The target is a DUF4224 domain-containing protein from Pseudomonadota. Its binding site is formed mostly by helices and the loops beside them, and mixes hydrophobic side chains with charged and polar ones.

Target sequence: MFMTQQEVADLTGRSRASAQIRWLDDHRFGYVIGADGRPKVLRDVVLARLGASQQQKKEPRLRLTGS

The binder is a nanobody (VHH) of 126 residues, with this starting sequence: EVQLVESGGGVVQPGGSLRLSCAASGFTSGYGAIYWYRQAAGIERELIASIFSNGGTDYVKSVKGRFTISRDNSENTMYLQMNSLRAEDTGLYYCAKLRDYDDDGPPDDGYLEFYWGQGTLVTVSS

Predicted starting complex, target first:
Amino acid sequence: MFMTQQEVADLTGRSRASAQIRWLDDHRFGYVIGADGRPKVLRDVVLARLGASQQQKKEPRLRLTGS
Amino acid sequence: EVQLVESGGGVVQPGGSLRLSCAASGFTSGYGAIYWYRQAAGIERELIASIFSNGGTDYVKSVKGRFTISRDNSENTMYLQMNSLRAEDTGLYYCAKLRDYDDDGPPDDGYLEFYWGQGTLVTVSS
């Protein structure tokens, strides 16, 4: 199942298709180009990519904490 | 400067409910998608739920049907309603937002960086 146009905009922080495509390329998300020229991203691909991001290297990282 | 502050964690009996809050500020492009992760002892953080600006939601299997994520855009706050809690739900709960690279440019090698809150502890005592 593909994400909606709004969900892709929320994921990438961009509204224009070309900017969304560049963002997806830069962050190594898989996508296809639809007939309307907009990127189509599978929901399962997004969930897997976001879940996998927590397996970053063991080296200490700066902790960004609230209060 | 993005800030995320979780609250609402506590101790609850199995079968009980809790509602977590995530107050968000400092976003330059509006709300965008916001995520909940959790981390149990000895386990890496796992994604559990997402919410989009239009109210659309996604859940992982382990919480689908028990947890409901919502947002109040006028308050810059999202909520995680957790029902039918079990001992396995014990852990630190974090809200998270992907870093906006418009200010800093794209990552060098495609890493996803998040802004994280400090986390709120949920304990389900059996």
């Amino acid at each position: 199942m593909f994400m909606t146009q709004q969900e892709v905009a929320d994921l990438t922080g961009r509204s224009r298709a070309s900017a969304q495509i560049r963002w997806l390329d830069d962050h190594r998300f898989g996508y296809v180009i639809g007939a309307d020229g907009r990127p189509k991203v599978l929901r399962d691909v997004v969930l897997a990519r976001l879940g996998a991001s927590q397996q970053q290297k063991k080296e200490p990282r700066l902790r960004l904490t609230g209060s | 400067e993005v800030q995320l502050v979780e609250s609402g964690g506590g101790v609850v009996q199995p079968g009980g409910s809790l509602r977590l809050s995530c107050a968000a500020s400092g976003f330059t492009s509006g709300y965008g998608a916001i995520y909940w992760y959790r981390q149990a002892a000895g386990i890496e953080r796992e994604l559990i739920a997402s919410i989009f600006s239009n109210g659309g939601t996604d859940y992982v299997k382990s919480v689908k049907g028990r947890f409901t994520i919502s947002r109040d855009n006028s308050e810059n706050t999202m909520y995680l309603q957790m029902n039918s809690l079990r001992a396995e739900d014990t852990g630190l709960y974090y809200c998270a937002k992907l870093r906006d690279y418009d200010d800093d440019g794209p990552p060098d090698d495609g890493y996803l960086e998040f802004y994280w809150g400090q986390g709120t502890l949920v304990t389900v005592s059996s």

Residues are numbered sequentially along each chain, not by an antibody scheme. All structures and effects on binding described here come from computation, and none has been measured.

## Design 1: D58W

In the starting design, binder Asp58 in CDR2 forms a salt bridge with target Arg43 and lies against target Leu47. Replacing it with tryptophan lowers predicted affinity. The variant cannot be placed on the target with confidence, so its contacts are unknown, though the large indole ring may be hard to accommodate here. The starting design is kept.

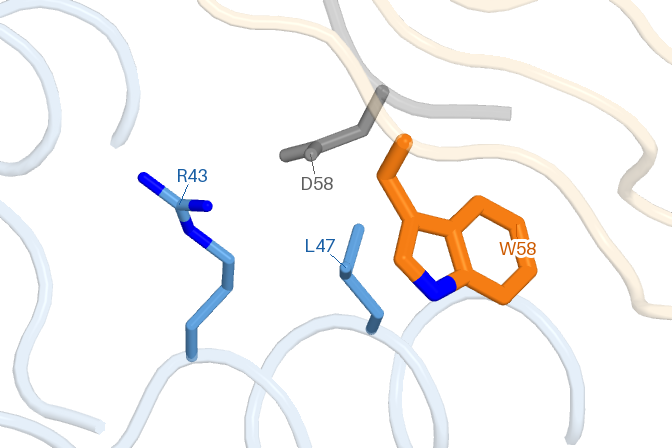
D58W beside target Arg43 and Leu47, with the old side chain in gray, the new one in orange and target residues in blue. Dashes in these pictures mark polar contacts in a single prediction; the text follows the consensus of the predictions, so the two can differ.

## Design 2: L98Y

Binder Leu98 in CDR3, which rests against target Trp23, becomes tyrosine. Predicted affinity is much lower than for the starting design, and no reliable binding pose emerges. One plausible reason is that the space beside Trp23 suits a compact nonpolar side chain better than a long ring ending in a hydroxyl. Leu98 stays.

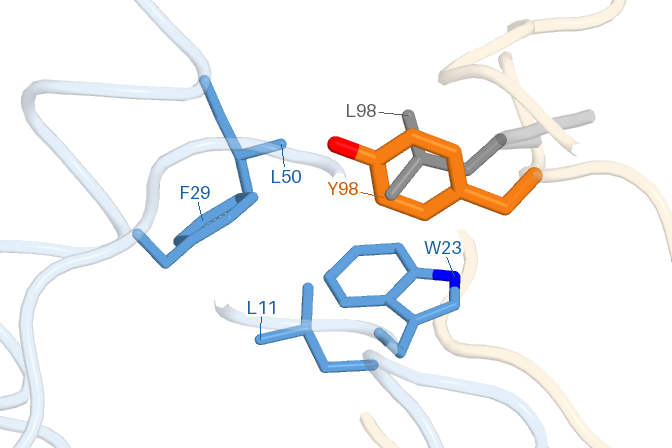
L98Y laid onto the earlier design's pose, with target Leu11, Trp23, Phe29 and Leu50.

## Design 3: D100H

Histidine replaces binder Asp100, a CDR3 residue that makes a salt bridge with target Arg14. The result is a much higher predicted affinity, and this becomes the best design so far.

His100 hydrogen bonds to the backbone of target Leu11, Thr12 and Gly13, and sits against Thr12, Gly13 and Trp23. The imidazole ring probably suits this spot because it offers both polar atoms for the backbone at a helix end and a flat face for packing. These gains appear to outweigh the loss of the salt bridge and of a few packing contacts elsewhere.

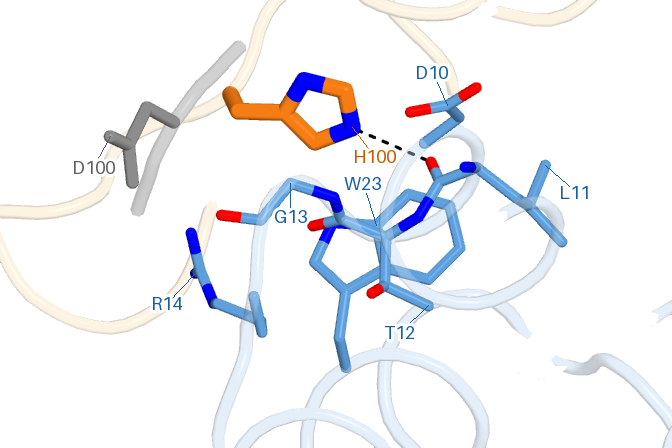
D100H with target residues Asp10 through Arg14 and Trp23.

## Design 4: H100P

The binder's new His100, with its hydrogen bonds to the target backbone and its contact with target Trp23, is changed to proline. Predicted affinity falls far below that of the best design so far. Pro100 makes no consistent contact with the target. Its side chain cannot hydrogen bond and it restricts the loop's shape, either of which could account for the drop. His100 is retained.

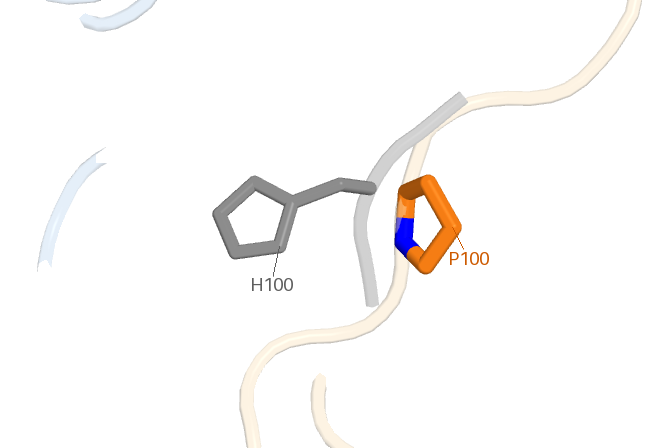
H100P with the old binder laid onto the new pose and no target residue close enough to be drawn.

## Design 5: A33Y

Binder Ala33 in CDR1 only grazes target Asp10 in the best design so far. With tyrosine in its place, predicted affinity is much lower. Tyr33 leans on Asp10 and hydrogen bonds to its backbone, so the contacts do not explain the loss. The bulky ring may crowd its surroundings. Ala33 is kept.

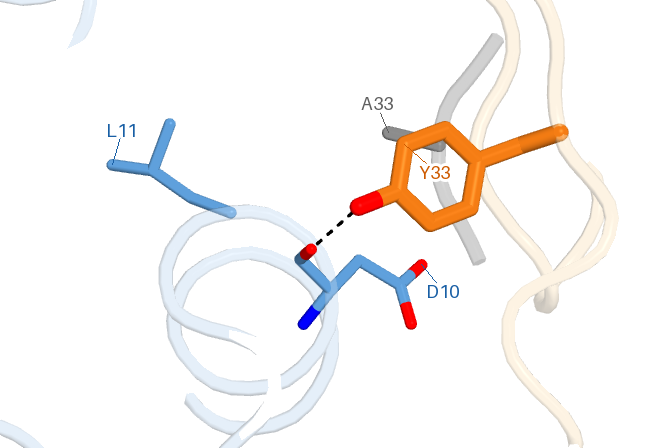
A33Y beside target Asp10 and Leu11.

## Design 6: D58Q

Binder Asp58, still paired with target Arg43 and touching target Leu47, becomes glutamine. Predicted affinity is essentially unchanged. Gln58 lies against both residues without forming a salt bridge, which suggests that the negative charge is dispensable here. The mutation is not carried forward.

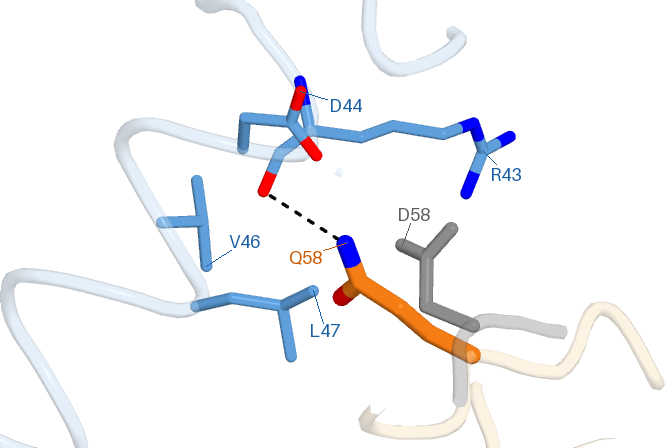
D58Q with target Arg43, Asp44, Val46 and Leu47.

## Design 7: D109N

In CDR3, binder Asp109 touches target Pro60 and is replaced by its neutral counterpart, asparagine. This leaves predicted affinity about where it was. Asn109 makes only a glancing contact with target Arg28. The aspartate has no steady salt bridge in this pose, which may be why removing its charge costs little. Asp109 remains.

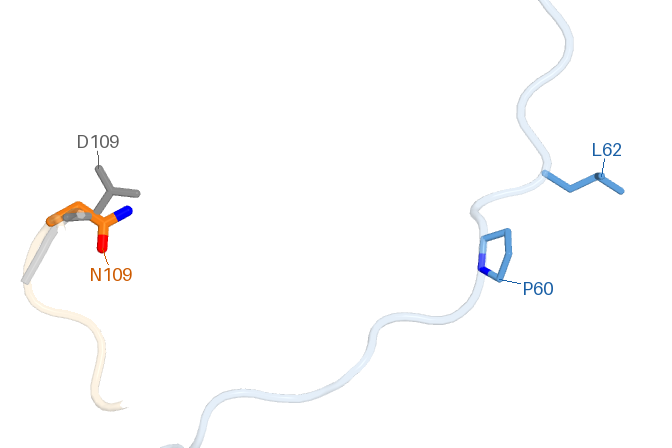
D109N near target Pro60 and Leu62.

## Design 8: D58Y

Tyrosine takes the place of binder Asp58, the salt-bridge partner of target Arg43 and neighbour of target Leu47. Predicted affinity is comparable to that of the best design so far, which is kept.

Tyr58 contacts both target residues. Elsewhere, binder Asp108 gains a backbone hydrogen bond to target Arg28 and binder Asp109 a salt bridge with target Arg61, with no net benefit. Position 58 seems to accept an acid, an amide or a single aromatic ring, although the larger tryptophan was disfavored in the starting design.

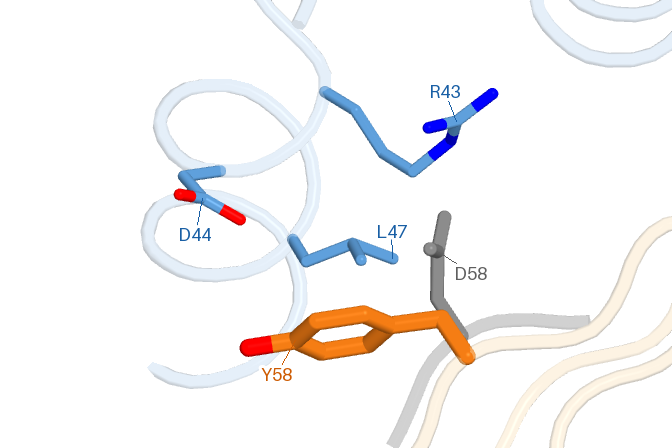
D58Y with target Arg43, Asp44 and Leu47.

## Design 9: P106K

Binder Pro106 in CDR3 has no persistent contact with the target in the best design so far. Mutating it to lysine gives a higher predicted affinity, and P106K is carried forward alongside D100H.

The pose shifts, Lys106 settles against target Asp26, and binder Leu112 regains a contact with target Ser53. A positive side chain should be favorable near this acidic residue, although no salt bridge is modelled. Removing proline may also let the loop rearrange, and this mutation alone cannot separate the two effects.

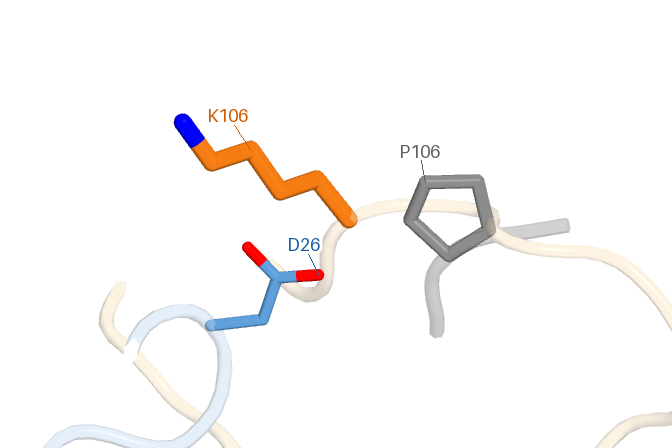
P106K beside target Asp26, with the old binder laid onto the new pose.

## Design 10: D103P

Proline replaces binder Asp103, a CDR3 residue in marginal contact with target Arg14. Predicted affinity is lower, and the mutation is dropped. Pro103 makes fuller contact with Arg14, but binder Pro107 loses its contact with target Asp26, and binder Asp109 loses a salt bridge with target Arg28. The rigid proline probably disturbs the loop farther along.

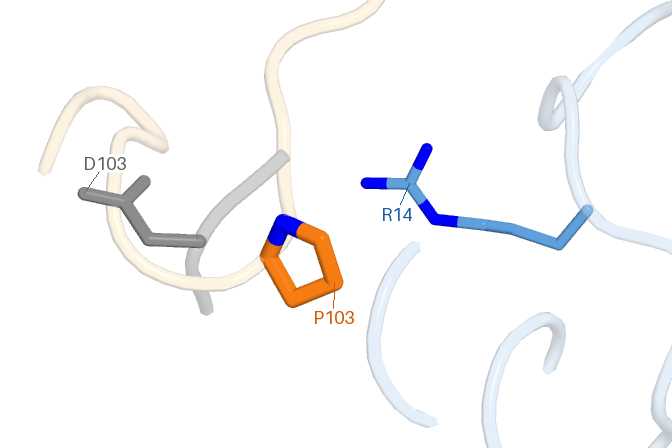
D103P beside target Arg14.

## Design 11: D109N

Binder Asp109 is again changed to asparagine, now in the design carrying P106K, where it forms a salt bridge with target Arg28. This time predicted affinity is lower, so Asp109 stays.

Asn109 only brushes target Arg28 and Arg61. The pose shifts, separating binder Pro107 from target Asp26 and His27 and removing the packing of binder Tyr37 against target Gln54. The contrast with design 7 suggests that the charge matters once the pose gives it Arg28 as a partner.

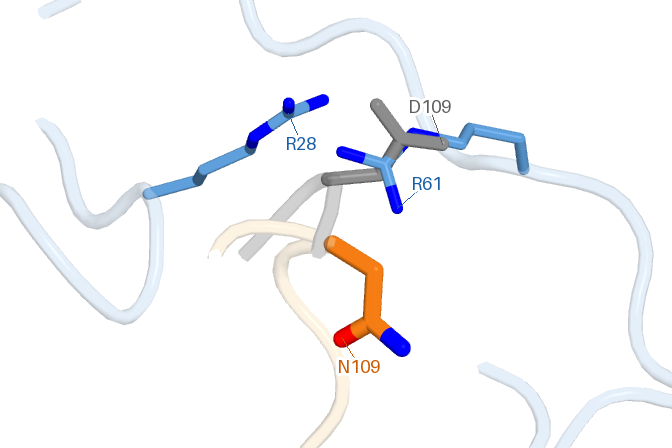
D109N with target Arg28 and Arg61.

## Design 12: Y101H

Binder Tyr101 in CDR3 hydrogen bonds through its backbone to target Arg14. Substituting histidine makes no appreciable difference to predicted affinity. His101 keeps the same bond, as is reasonable for an interaction that does not use the side chain. Tyr101 is retained.

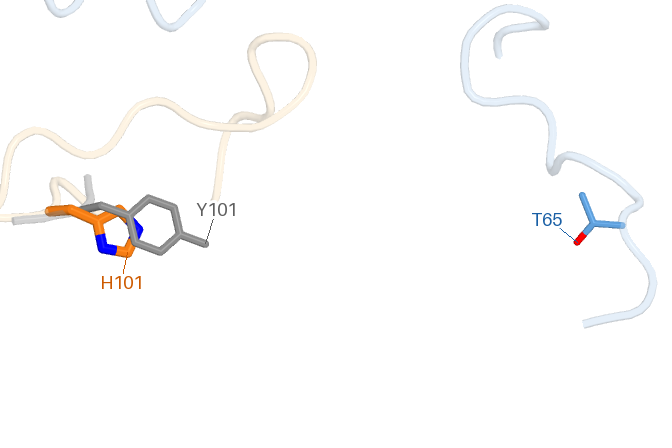
Y101H with target Thr65.

## Design 13: G56N

In CDR2, binder Gly56 just reaches target Glu7 and is mutated to asparagine. Predicted affinity holds roughly level. Asn56 lies against Glu7 and hydrogen bonds to it, but the gain may be offset by the cost of stripping water from polar groups or of losing glycine's backbone freedom. The mutation is not adopted.

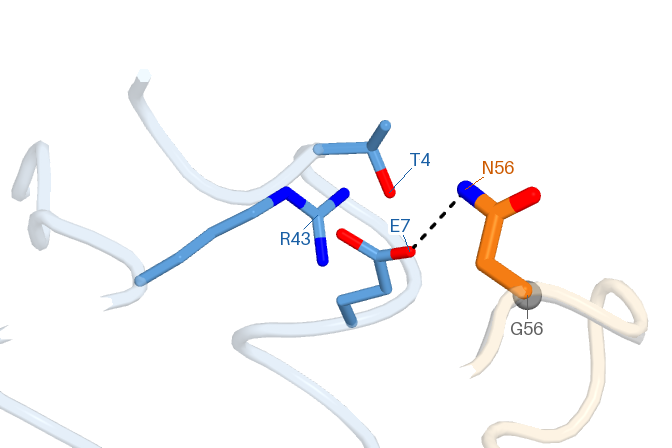
G56N with target Thr4, Glu7 and Arg43.

## Design 14: F52R

Binder Phe52 in CDR2, whose ring lies across target Met3, Glu7 and Asp10, becomes arginine. A much lower predicted affinity follows, and the complex can no longer be modelled with confidence. Although two of these neighbours are acidic, the position probably needs a flat hydrophobic surface more than a complementary charge. Phe52 stays.

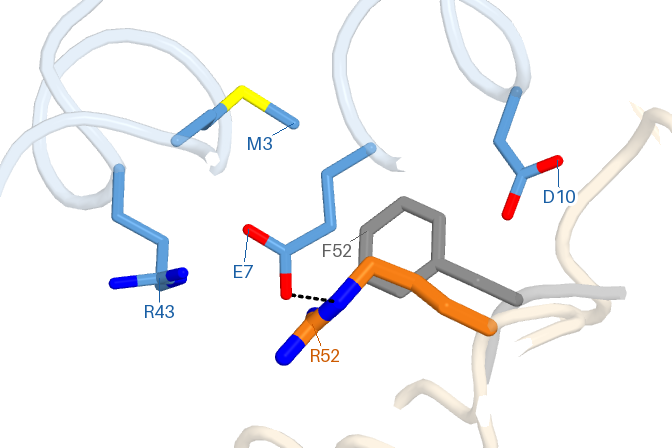
F52R with target Met3, Glu7, Asp10 and Arg43.

## Design 15: L112F

Binder Leu112 in CDR3 sits among target Trp23, His27, Phe29, Arg49 and Ser53. Phenylalanine at this position lowers predicted affinity and is not kept.

Phe112 gains contact with target Leu50 but loses Trp23. Binder Gly110 adds a backbone hydrogen bond with target Asp26, while binder Lys106 and Pro107 come away from that residue, and Pro107 also from target His27. The larger ring appears to fit only by displacing the neighbouring loop.

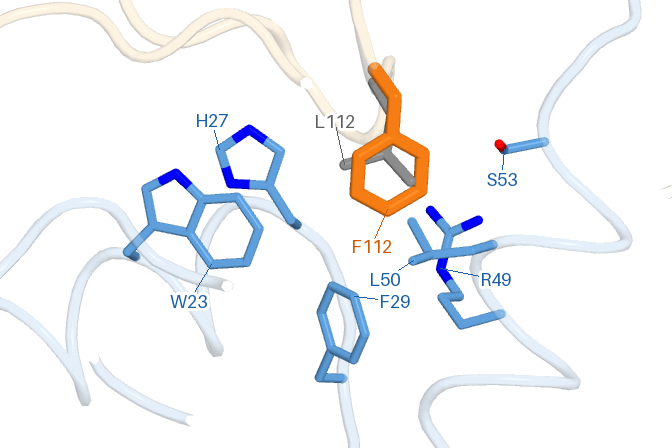
L112F among target Trp23, His27, Phe29, Arg49, Leu50 and Ser53.

## Design 16: F114E

Glutamate replaces binder Phe114, a CDR3 residue in light contact with target Leu50, Ser53 and Gln54. Predicted affinity is much lower, and Phe114 is retained.

Glu114 keeps only a faint contact with Leu50, the pose shifts, and the salt bridge between binder Asp109 and target Arg28 is lost. Phenylalanine's direct contacts seem too slight to explain so large an effect. The ring may support the shape of CDR3, or a charge may be unfavorable beside Leu50.

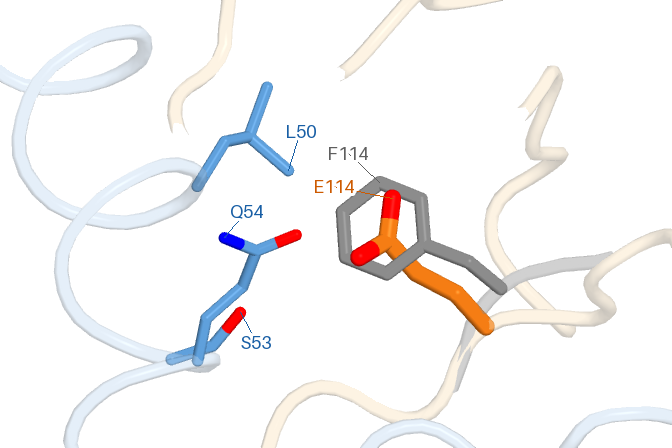
F114E with target Leu50, Ser53 and Gln54.

## The final design and what the predictions favor

The best design overall is design 9, which carries D100H and P106K. Its predicted affinity is much higher than that of the starting design, and its interface is modelled with moderate confidence.

Final sequence: EVQLVESGGGVVQPGGSLRLSCAASGFTSGYGAIYWYRQAAGIERELIASIFSNGGTDYVKSVKGRFTISRDNSENTMYLQMNSLRAEDTGLYYCAKLRHYDDDGKPDDGYLEFYWGQGTLVTVSS

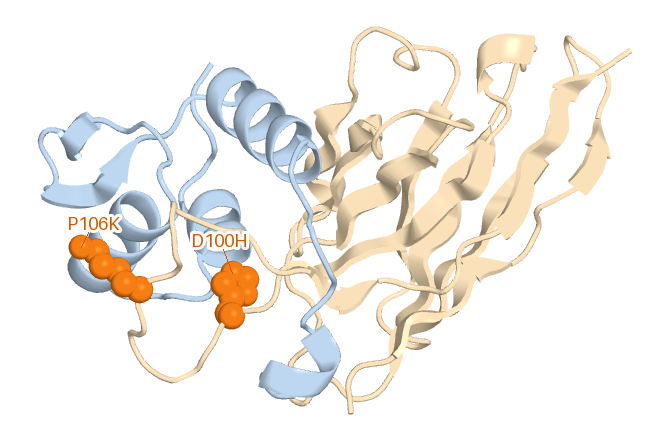
The whole final complex, with the target in pale blue, the binder in pale orange and the side chains changed by D100H and P106K as orange spheres.

The predictions favor a binder whose CDR3 covers the area around target Trp23. They prefer histidine at binder position 100, bonding to the target backbone from Leu11 to Gly13, and leucines at binder positions 98 and 112, both against Trp23. Along the same loop, they favor Lys106 beside target Asp26 and, in that setting, an acidic Asp109 paired with target Arg28. Phenylalanine is preferred to the charged replacements tried at binder positions 52 and 114.

In the model, binder Ser53 also hydrogen bonds to target Gln6 and Asp10, while binder Tyr35, Tyr37, Leu47 and Trp116 together cover target Leu50 and Gln54. These positions were not mutated, so their importance is untested. Binder positions 56, 58 and 101 tolerate some substitutions without a predicted gain.

The predictions argue against larger aromatic side chains at binder positions 33, 98 and 112, tryptophan at 58, and proline at 100 or 103. An added contact is no guarantee of higher predicted affinity, particularly when it comes at the expense of existing CDR3 contacts with target Asp26, His27 and Arg28.